Designing a minibinder for dihydrolipoyl dehydrogenase

The target was dihydrolipoyl dehydrogenase from Eubacteriales, possibly a single domain of it: MDNFKAVYKILTQLEKDMDLPHPQIEKIDHTALGVSENRWMCYMEMMEDCGYIKGASIMTDITGEKTCDCTNIQITLKGLEYLQENSIMRKLFYAARDIKSVTPGI

The starting binder was: SNKEFILLGIEVYFLAKEVMHLNDKLWDKLLDTFLDFVEVFKKGMKDKKEVEKIMKEMKVLIKEANKVIKEAENQ

Predicted structure:
């Protein structure tokens, strides 16, 4: 799974589920994304550290194993902005503008 | 063409937002196909077989999305 695809899919599902009392975590867990549990935990930690999500209760037990109580995860305003304004989306929209700007007839 | 591919990808992106609360299964398909498009776009669209495959998928989903949106507008 590409890192951007995984992060984008997590954030956009959380956006969709804002109308629900709790997000549909089963749609974005490590099994649904096809990634290892540890990689999924890395995504959650990074997104929370960047302020894209809140309420990821990530805990490390005495063996070093990480767990997440993810029933109350929420996307933040920064996360909503990231979905629209990231380096990949900027490149895509810029390429589309170039196509339209060179089309004759306007 | 690569120009058509890019414009279809943009259309899928906006249609996914319009369908988000209208049809869960179609929204899932639009999102997954958009993300596959993004992966090919990031790689420079060099694999023409993959570009054509994803373009066909996007065209099918765009037709389905427009139907769902039009039906919602008529209610």
């Amino acid at each position: 799974m590409d890192n951007f695809k995984a992060v984008y899919k997590i954030l956009t599902q959380l956006e969709k589920d804002m109308d629900l009392p709790h997000p549909q975590i089963e749609k974005i867990d490590h099994t649904a994304l096809g990634v290892s549990e540890n990689r999924w935990m890395c995504y959650m930690e990074m997104m929370e550290d960047c302020g894209y999500i809140k309420g990821a209760s990530i805990m490390t037990d005495i063996t070093g194993e990480k767990t997440c109580d993810c029933t109350n995860i929420q996307i933040t305003l920064k996360g909503l902005e990231y979905l629209q304004e990231n380096s990949i989306m900027r490149k895509l929209f810029y390429a589309a503008r170039d196509i339209k700007s060179v089309t004759p007839g306007i | 063409s690569n120009k058509e591919f890019i414009l279809l990808g943009i259309e899928v992106y906006f249609l996914a937002k319009e369908v988000m609360h209208l049809n869960d299964k179609l929204w899932d398909k639009l999102l997954d196909t958009f993300l596959d498009f993004v992966e090919v776009f990031k790689k420079g669209m060099k694999d023409k077989k993959e570009v054509e495959k994803i373009m066909k998928e996007m065209k099918v989903l765009i037709k389905e999305a427009n139907k769902v949106i039009k039906e919602a507008e008529n209610q």

Every structure and outcome here was predicted by computer, and none was tested by experiment.

1. With I10P+D28L+L35E, predicted affinity was far lower than for the starting design, our first template. The binder's I10 had rested against target L92, F93 and A96, and its L35 against target K5 and Y8, while D28 only grazed the target. The variant could not be placed reliably. Proline disrupts helices and glutamate brings charge to a packing site, so either could have been responsible.

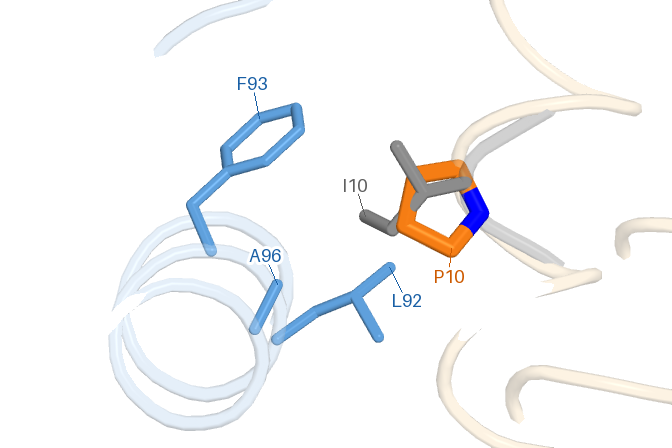
I10P overlaid on the earlier pose near target L92, F93 and A96, with the old side chain gray, the new one orange and target residues blue. Only one of the repeated predictions is pictured each time, with dashes for its possible hydrogen bonds; some don't hold up in repeat predictions, and the text doesn't count them.

2. After I10H, the binder showed a large loss in predicted affinity relative to the template. Again no dependable pose emerged, and this time position 10 alone had changed. The nonpolar patch of target L92, F93 and A96 probably suited isoleucine much better than a polar ring.

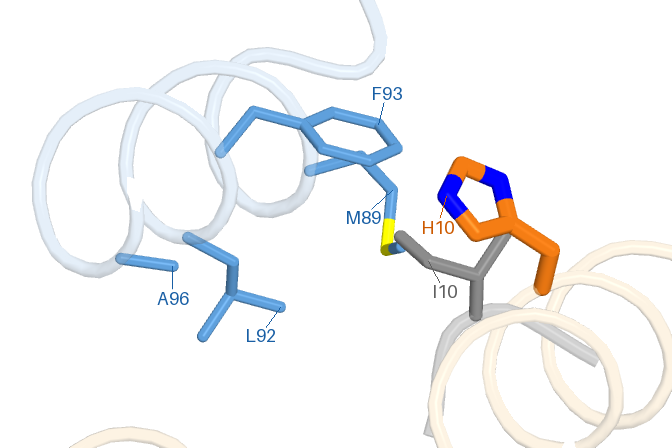
I10H beside target M89, L92, F93 and A96.

3. For V38Q, the computed verdict was a badly impaired binder. Valine, on the binder's second helix, had touched target F4. Glutamine left the binding mode uncertain, perhaps because a longer, polar side chain fitted poorly beside that aromatic ring.

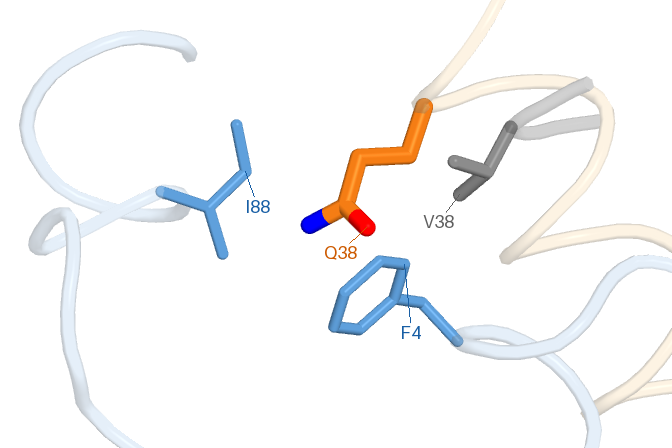
V38Q beside target F4 and I88.

4. In silico, the affinity of F34L declined sharply relative to the template. The binder's F34 had lain against target M89 and L92, and with leucine there was no trustworthy pose. Both residues are hydrophobic, so the ring's size and flat shape seemed to matter.

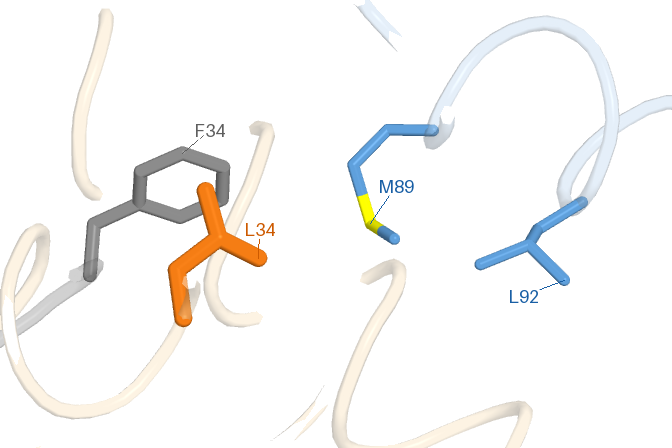
F34L beside target M89 and L92.

5. The thing to know about I6V+F34M+E39Y is that it greatly weakened the predicted interaction. The edits shortened the binder's I6, which had touched target A95, A96 and I99, removed the ring at 34 again, and took away the charge that paired with target K5. No reliable complex resulted, and the blame could not be divided.

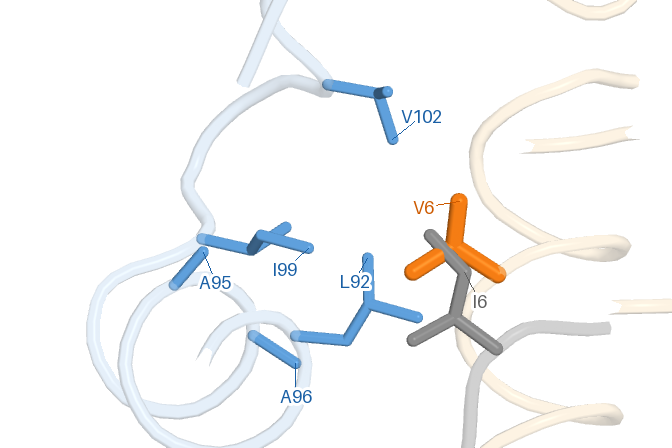
I6V among target L92, A95, A96, I99 and V102.

6. With E39Q, predicted affinity was lower than the template's. The binder's salt bridge to target K5 gave way to a hydrogen bond with target D2. Elsewhere, binder V38 gained contact with target I88, and binder Y13 lost target F93. The neutral amide was apparently a poor substitute for the charge.

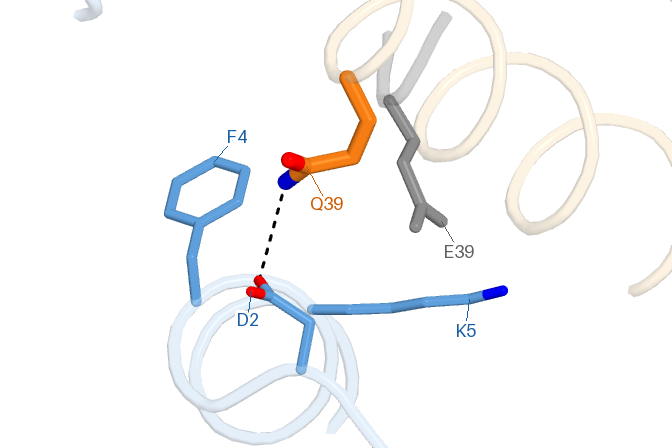
E39Q beside target D2, F4 and K5.

7. After D24I+W27Q+L31N, the binder showed a steep loss in expected affinity. Its D24 had formed a salt bridge with target K16, W27 had covered target T12, Q13 and K16, and L31 had met target Y8 and T12. Giving up the charge and this nonpolar surface together may explain why no convincing pose remained.

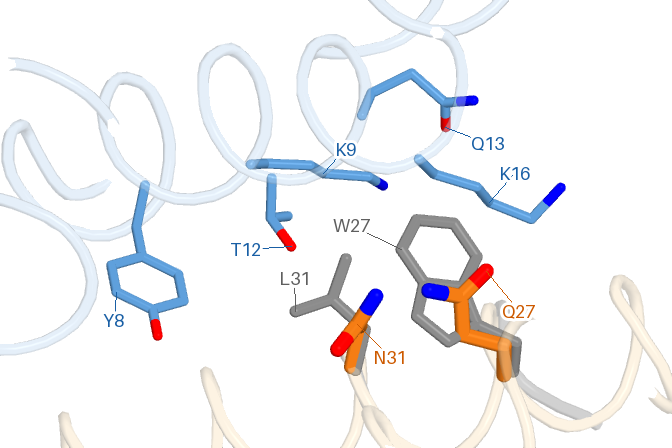
W27Q and L31N overlaid on the earlier pose near target Y8, K9, T12, Q13 and K16.

8. For L7R, the computed verdict was an improved binder, and it became the template. On the binder's first helix, arginine leaned on target I99 just as leucine had. Its long stem can pack while its charged tip stays in water, but the unchanged contact did not explain the gain.

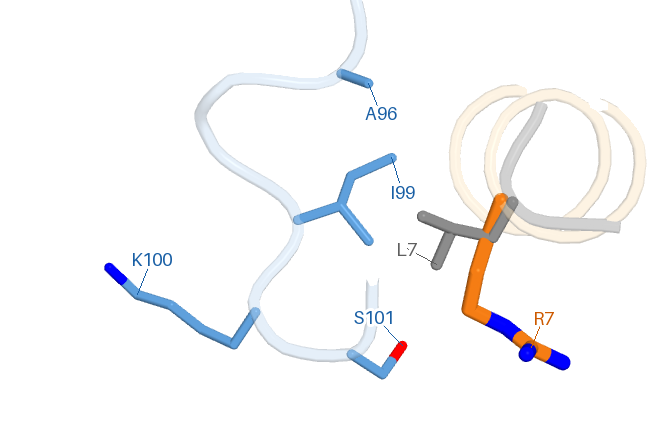
L7R near target A96, I99, K100 and S101.

9. In silico, the affinity of I6M+Y13L+K17S fell far below that of the new template. The binder's I6 had touched target A96 and I99, its Y13 had touched target M89 and F93, and its K17 had only brushed target E15 and Q84. The variant's position was uncertain. Losing the tyrosine ring was a plausible cause, though it was never tested alone.

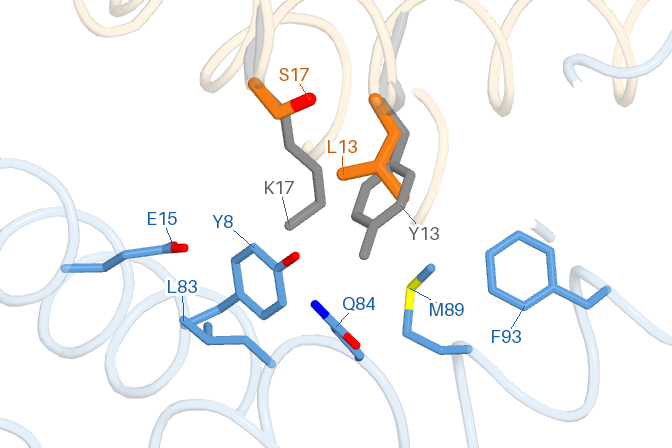
Y13L and K17S overlaid on the earlier pose near target Y8, E15, L83, Q84, M89 and F93.

10. The thing to know about L31R is that it severely weakened the predicted interaction on this template. Leucine had sat against target Y8 and T12, and with arginine no reliable pose was found. In these surroundings, with W27 one helical turn away on the binder, the longer, charged side chain may have been hard to accommodate.

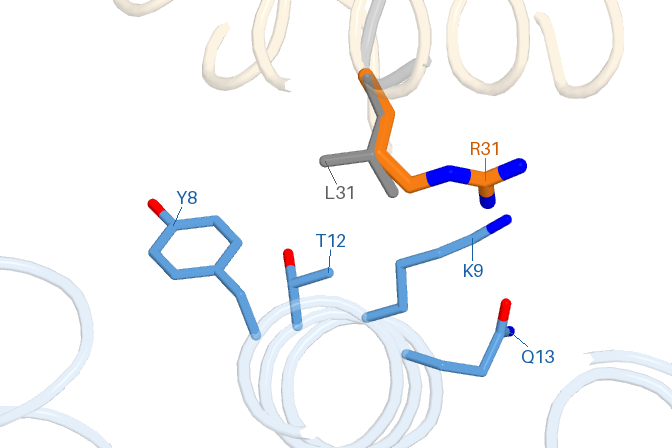
L31R overlaid on the earlier pose near target Y8, K9, T12 and Q13.

11. With A16Q+W27F+K42E, predicted affinity was higher than the template's, and all three edits were carried forward. The binder's Q16 just reached target Y8 and T12, where alanine had made no steady contact. Its smaller ring at 27 kept target T12 and K16 but let go of Q13. Reversing the charge at 42 swapped a salt bridge with target D2 for one with K91, while preserving contact with I88. Salt bridges also appeared from binder K17 to target E15 and from binder E39 to target K5. Better charge pairing may have helped, but no edit could be credited alone.

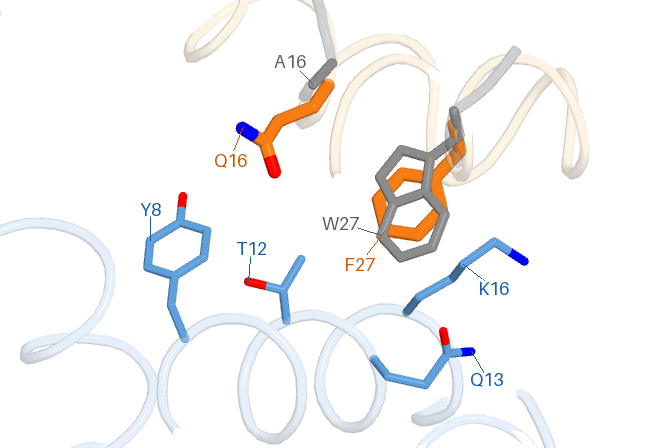
W27F and A16Q near target Y8, T12, Q13 and K16.

12. After F27Y+F37Y+F41L, the binder showed a large loss in modelled affinity and had no dependable pose. Its F27 had contacted target T12 and K16, F37 had contacted target L92, and F41 had spanned target K91, L92 and A95. Adding hydroxyls and removing a ring may have spoiled this packing, much of it centred on L92.

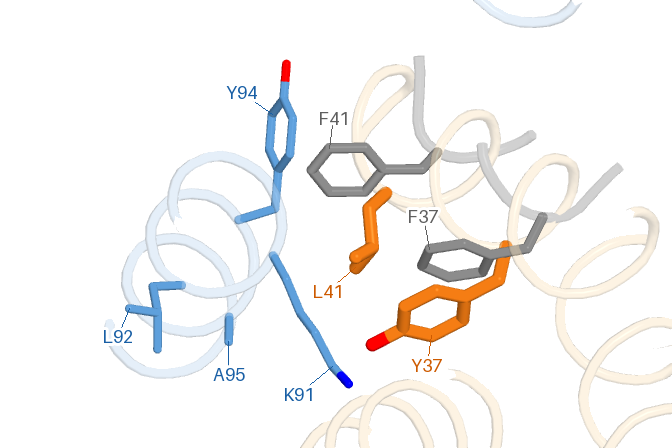
F41L and F37Y near target K91, L92, Y94 and A95.

13. For F14Y+D24Y+E39Q, the computed verdict was a heavily impaired binder. Its Y14 kept target F93 but lost I106. Y24 traded the salt bridge with target K16 for a hydrogen bond to Q13 and contact with target K27. Q39 still touched target K5, but bonded to D2 instead. Binder K17 also lost its pairing with target E15. Binder D32 picked up a salt bridge to target K5, yet the lost charge pairs plausibly mattered more.

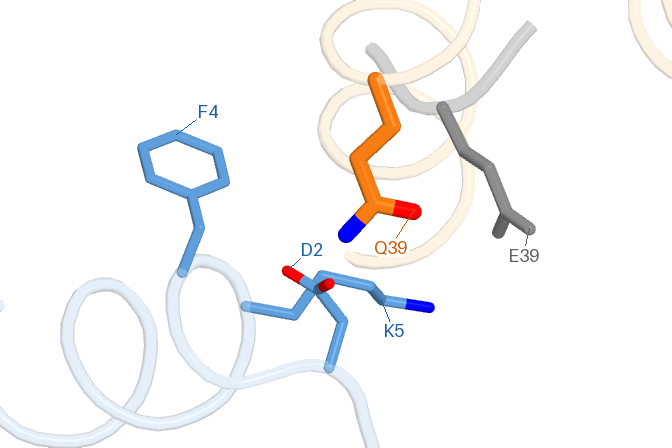
E39Q near target D2, F4 and K5.

14. In silico, the affinity of F14Y+F41L+E42K dropped steeply relative to the template. The binder's Y14 again held target F93 without I106, and K42 went back from target K91 to D2. L41 only grazed target L92, where phenylalanine had also covered K91 and A95. That lost packing was a likely contributor, especially since earlier templates had tolerated K42, but F14Y could have shared the blame.

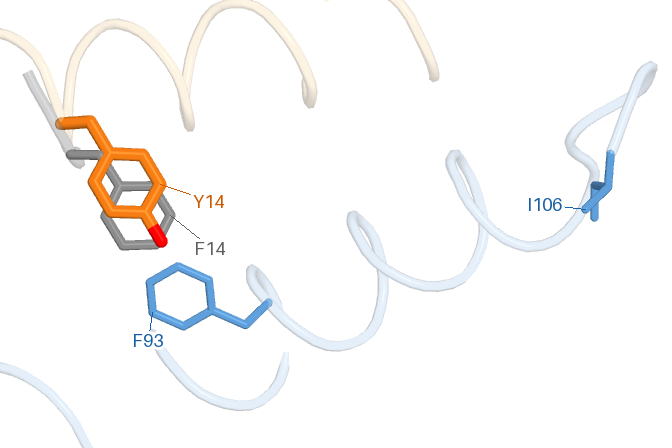
F14Y near target F93 and I106.

15. The thing to know about M55E is that it left the predicted interaction about the same, so the template kept its methionine. This position lay on the binder's third helix, and neither side chain made steady contact with the target, which probably explains the indifference.

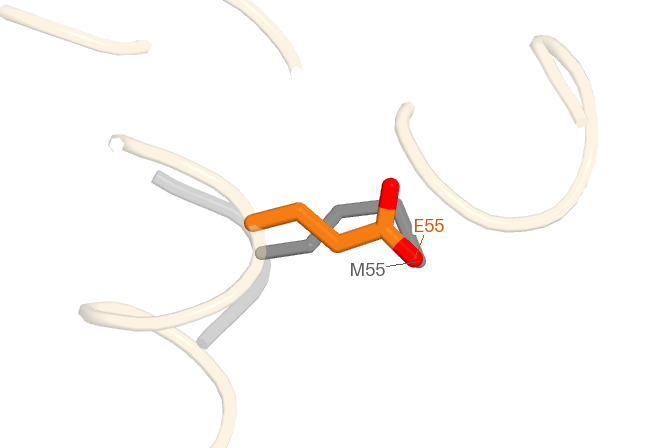
M55E, with no target residue close enough to draw.

16. With L31R, tried again on the current template, predicted affinity was higher, and the edit was kept. Arginine held on to target Y8 and lay against K9 in place of T12. The binder's Q16 now packed against and hydrogen-bonded to target Y8, and its Y13 bonded to the backbone of target L83. These gains seemingly outweighed binder F27 losing target T12 and binder D36 losing its salt bridge to target K5. Only A16Q+W27F+K42E separated this variant from the one in trial 10. The smaller neighbour at 27 may have made room, though that was not isolated.

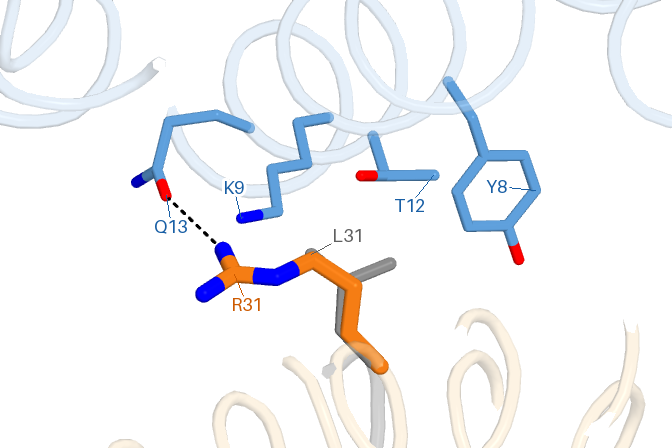
L31R beside target Y8, K9, T12 and Q13.

17. After F27V, the binder showed a large loss in predicted affinity, and the template stood. Valine still touched target K16, but binder H21 no longer did. Binder D28 gained a salt bridge to that lysine, while binder R31 came close to it, setting positive against positive. A ring at 27 may have helped keep those charges apart.

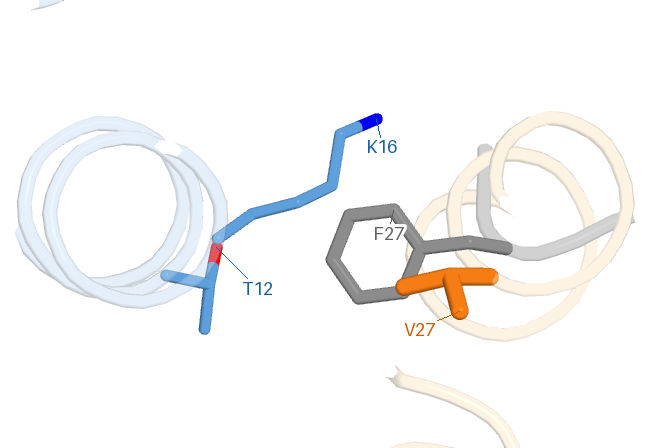
F27V beside target T12 and K16.

The best design was the one from trial 16, carrying L7R+A16Q+W27F+L31R+K42E. It had a confidently modelled interface and was predicted to bind far better than the start: SNKEFIRLGIEVYFLQKEVMHLNDKLFDKLRDTFLDFVEVFEKGMKDKKEVEKIMKEMKVLIKEANKVIKEAENQ

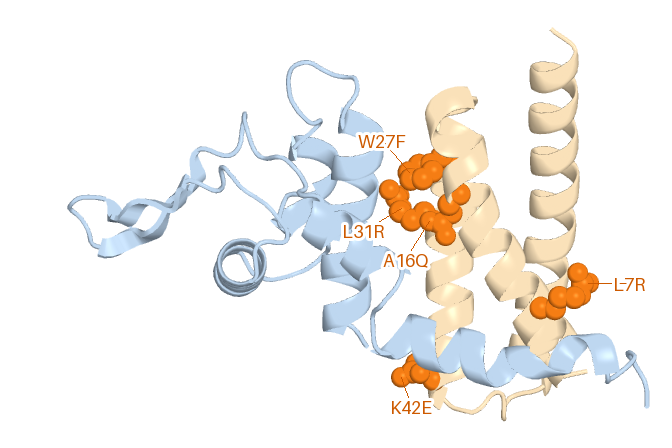
The final complex, with the target pale blue, the binder pale orange and side chains that differ from the start as orange spheres.

So what did this target want? The predictions favored a hydrophobic core from the binder's first two helices, laid over target F4, I88, M89, L92, F93, A95, A96 and I99. Single edits supported isoleucine at binder position 10, phenylalanine at 34 and valine at 38. The case for I6, Y13, F14, F37 and F41 rested on their contacts and on combined edits.

Around that core, the predictions favored complementary charges: binder E39 with target K5 and, less directly tested, binder D24, K17 and E42 with target K16, E15 and K91. They also favored arginine at binder position 7 and an aromatic ring at 27. Arginine at 31 helped only once Q16, F27 and E42 were in place. The changes to avoid, by these predictions, were putting polar groups into the core, replacing the binder's aromatic rings with aliphatic side chains, and neutralizing the acids that faced the target's lysines.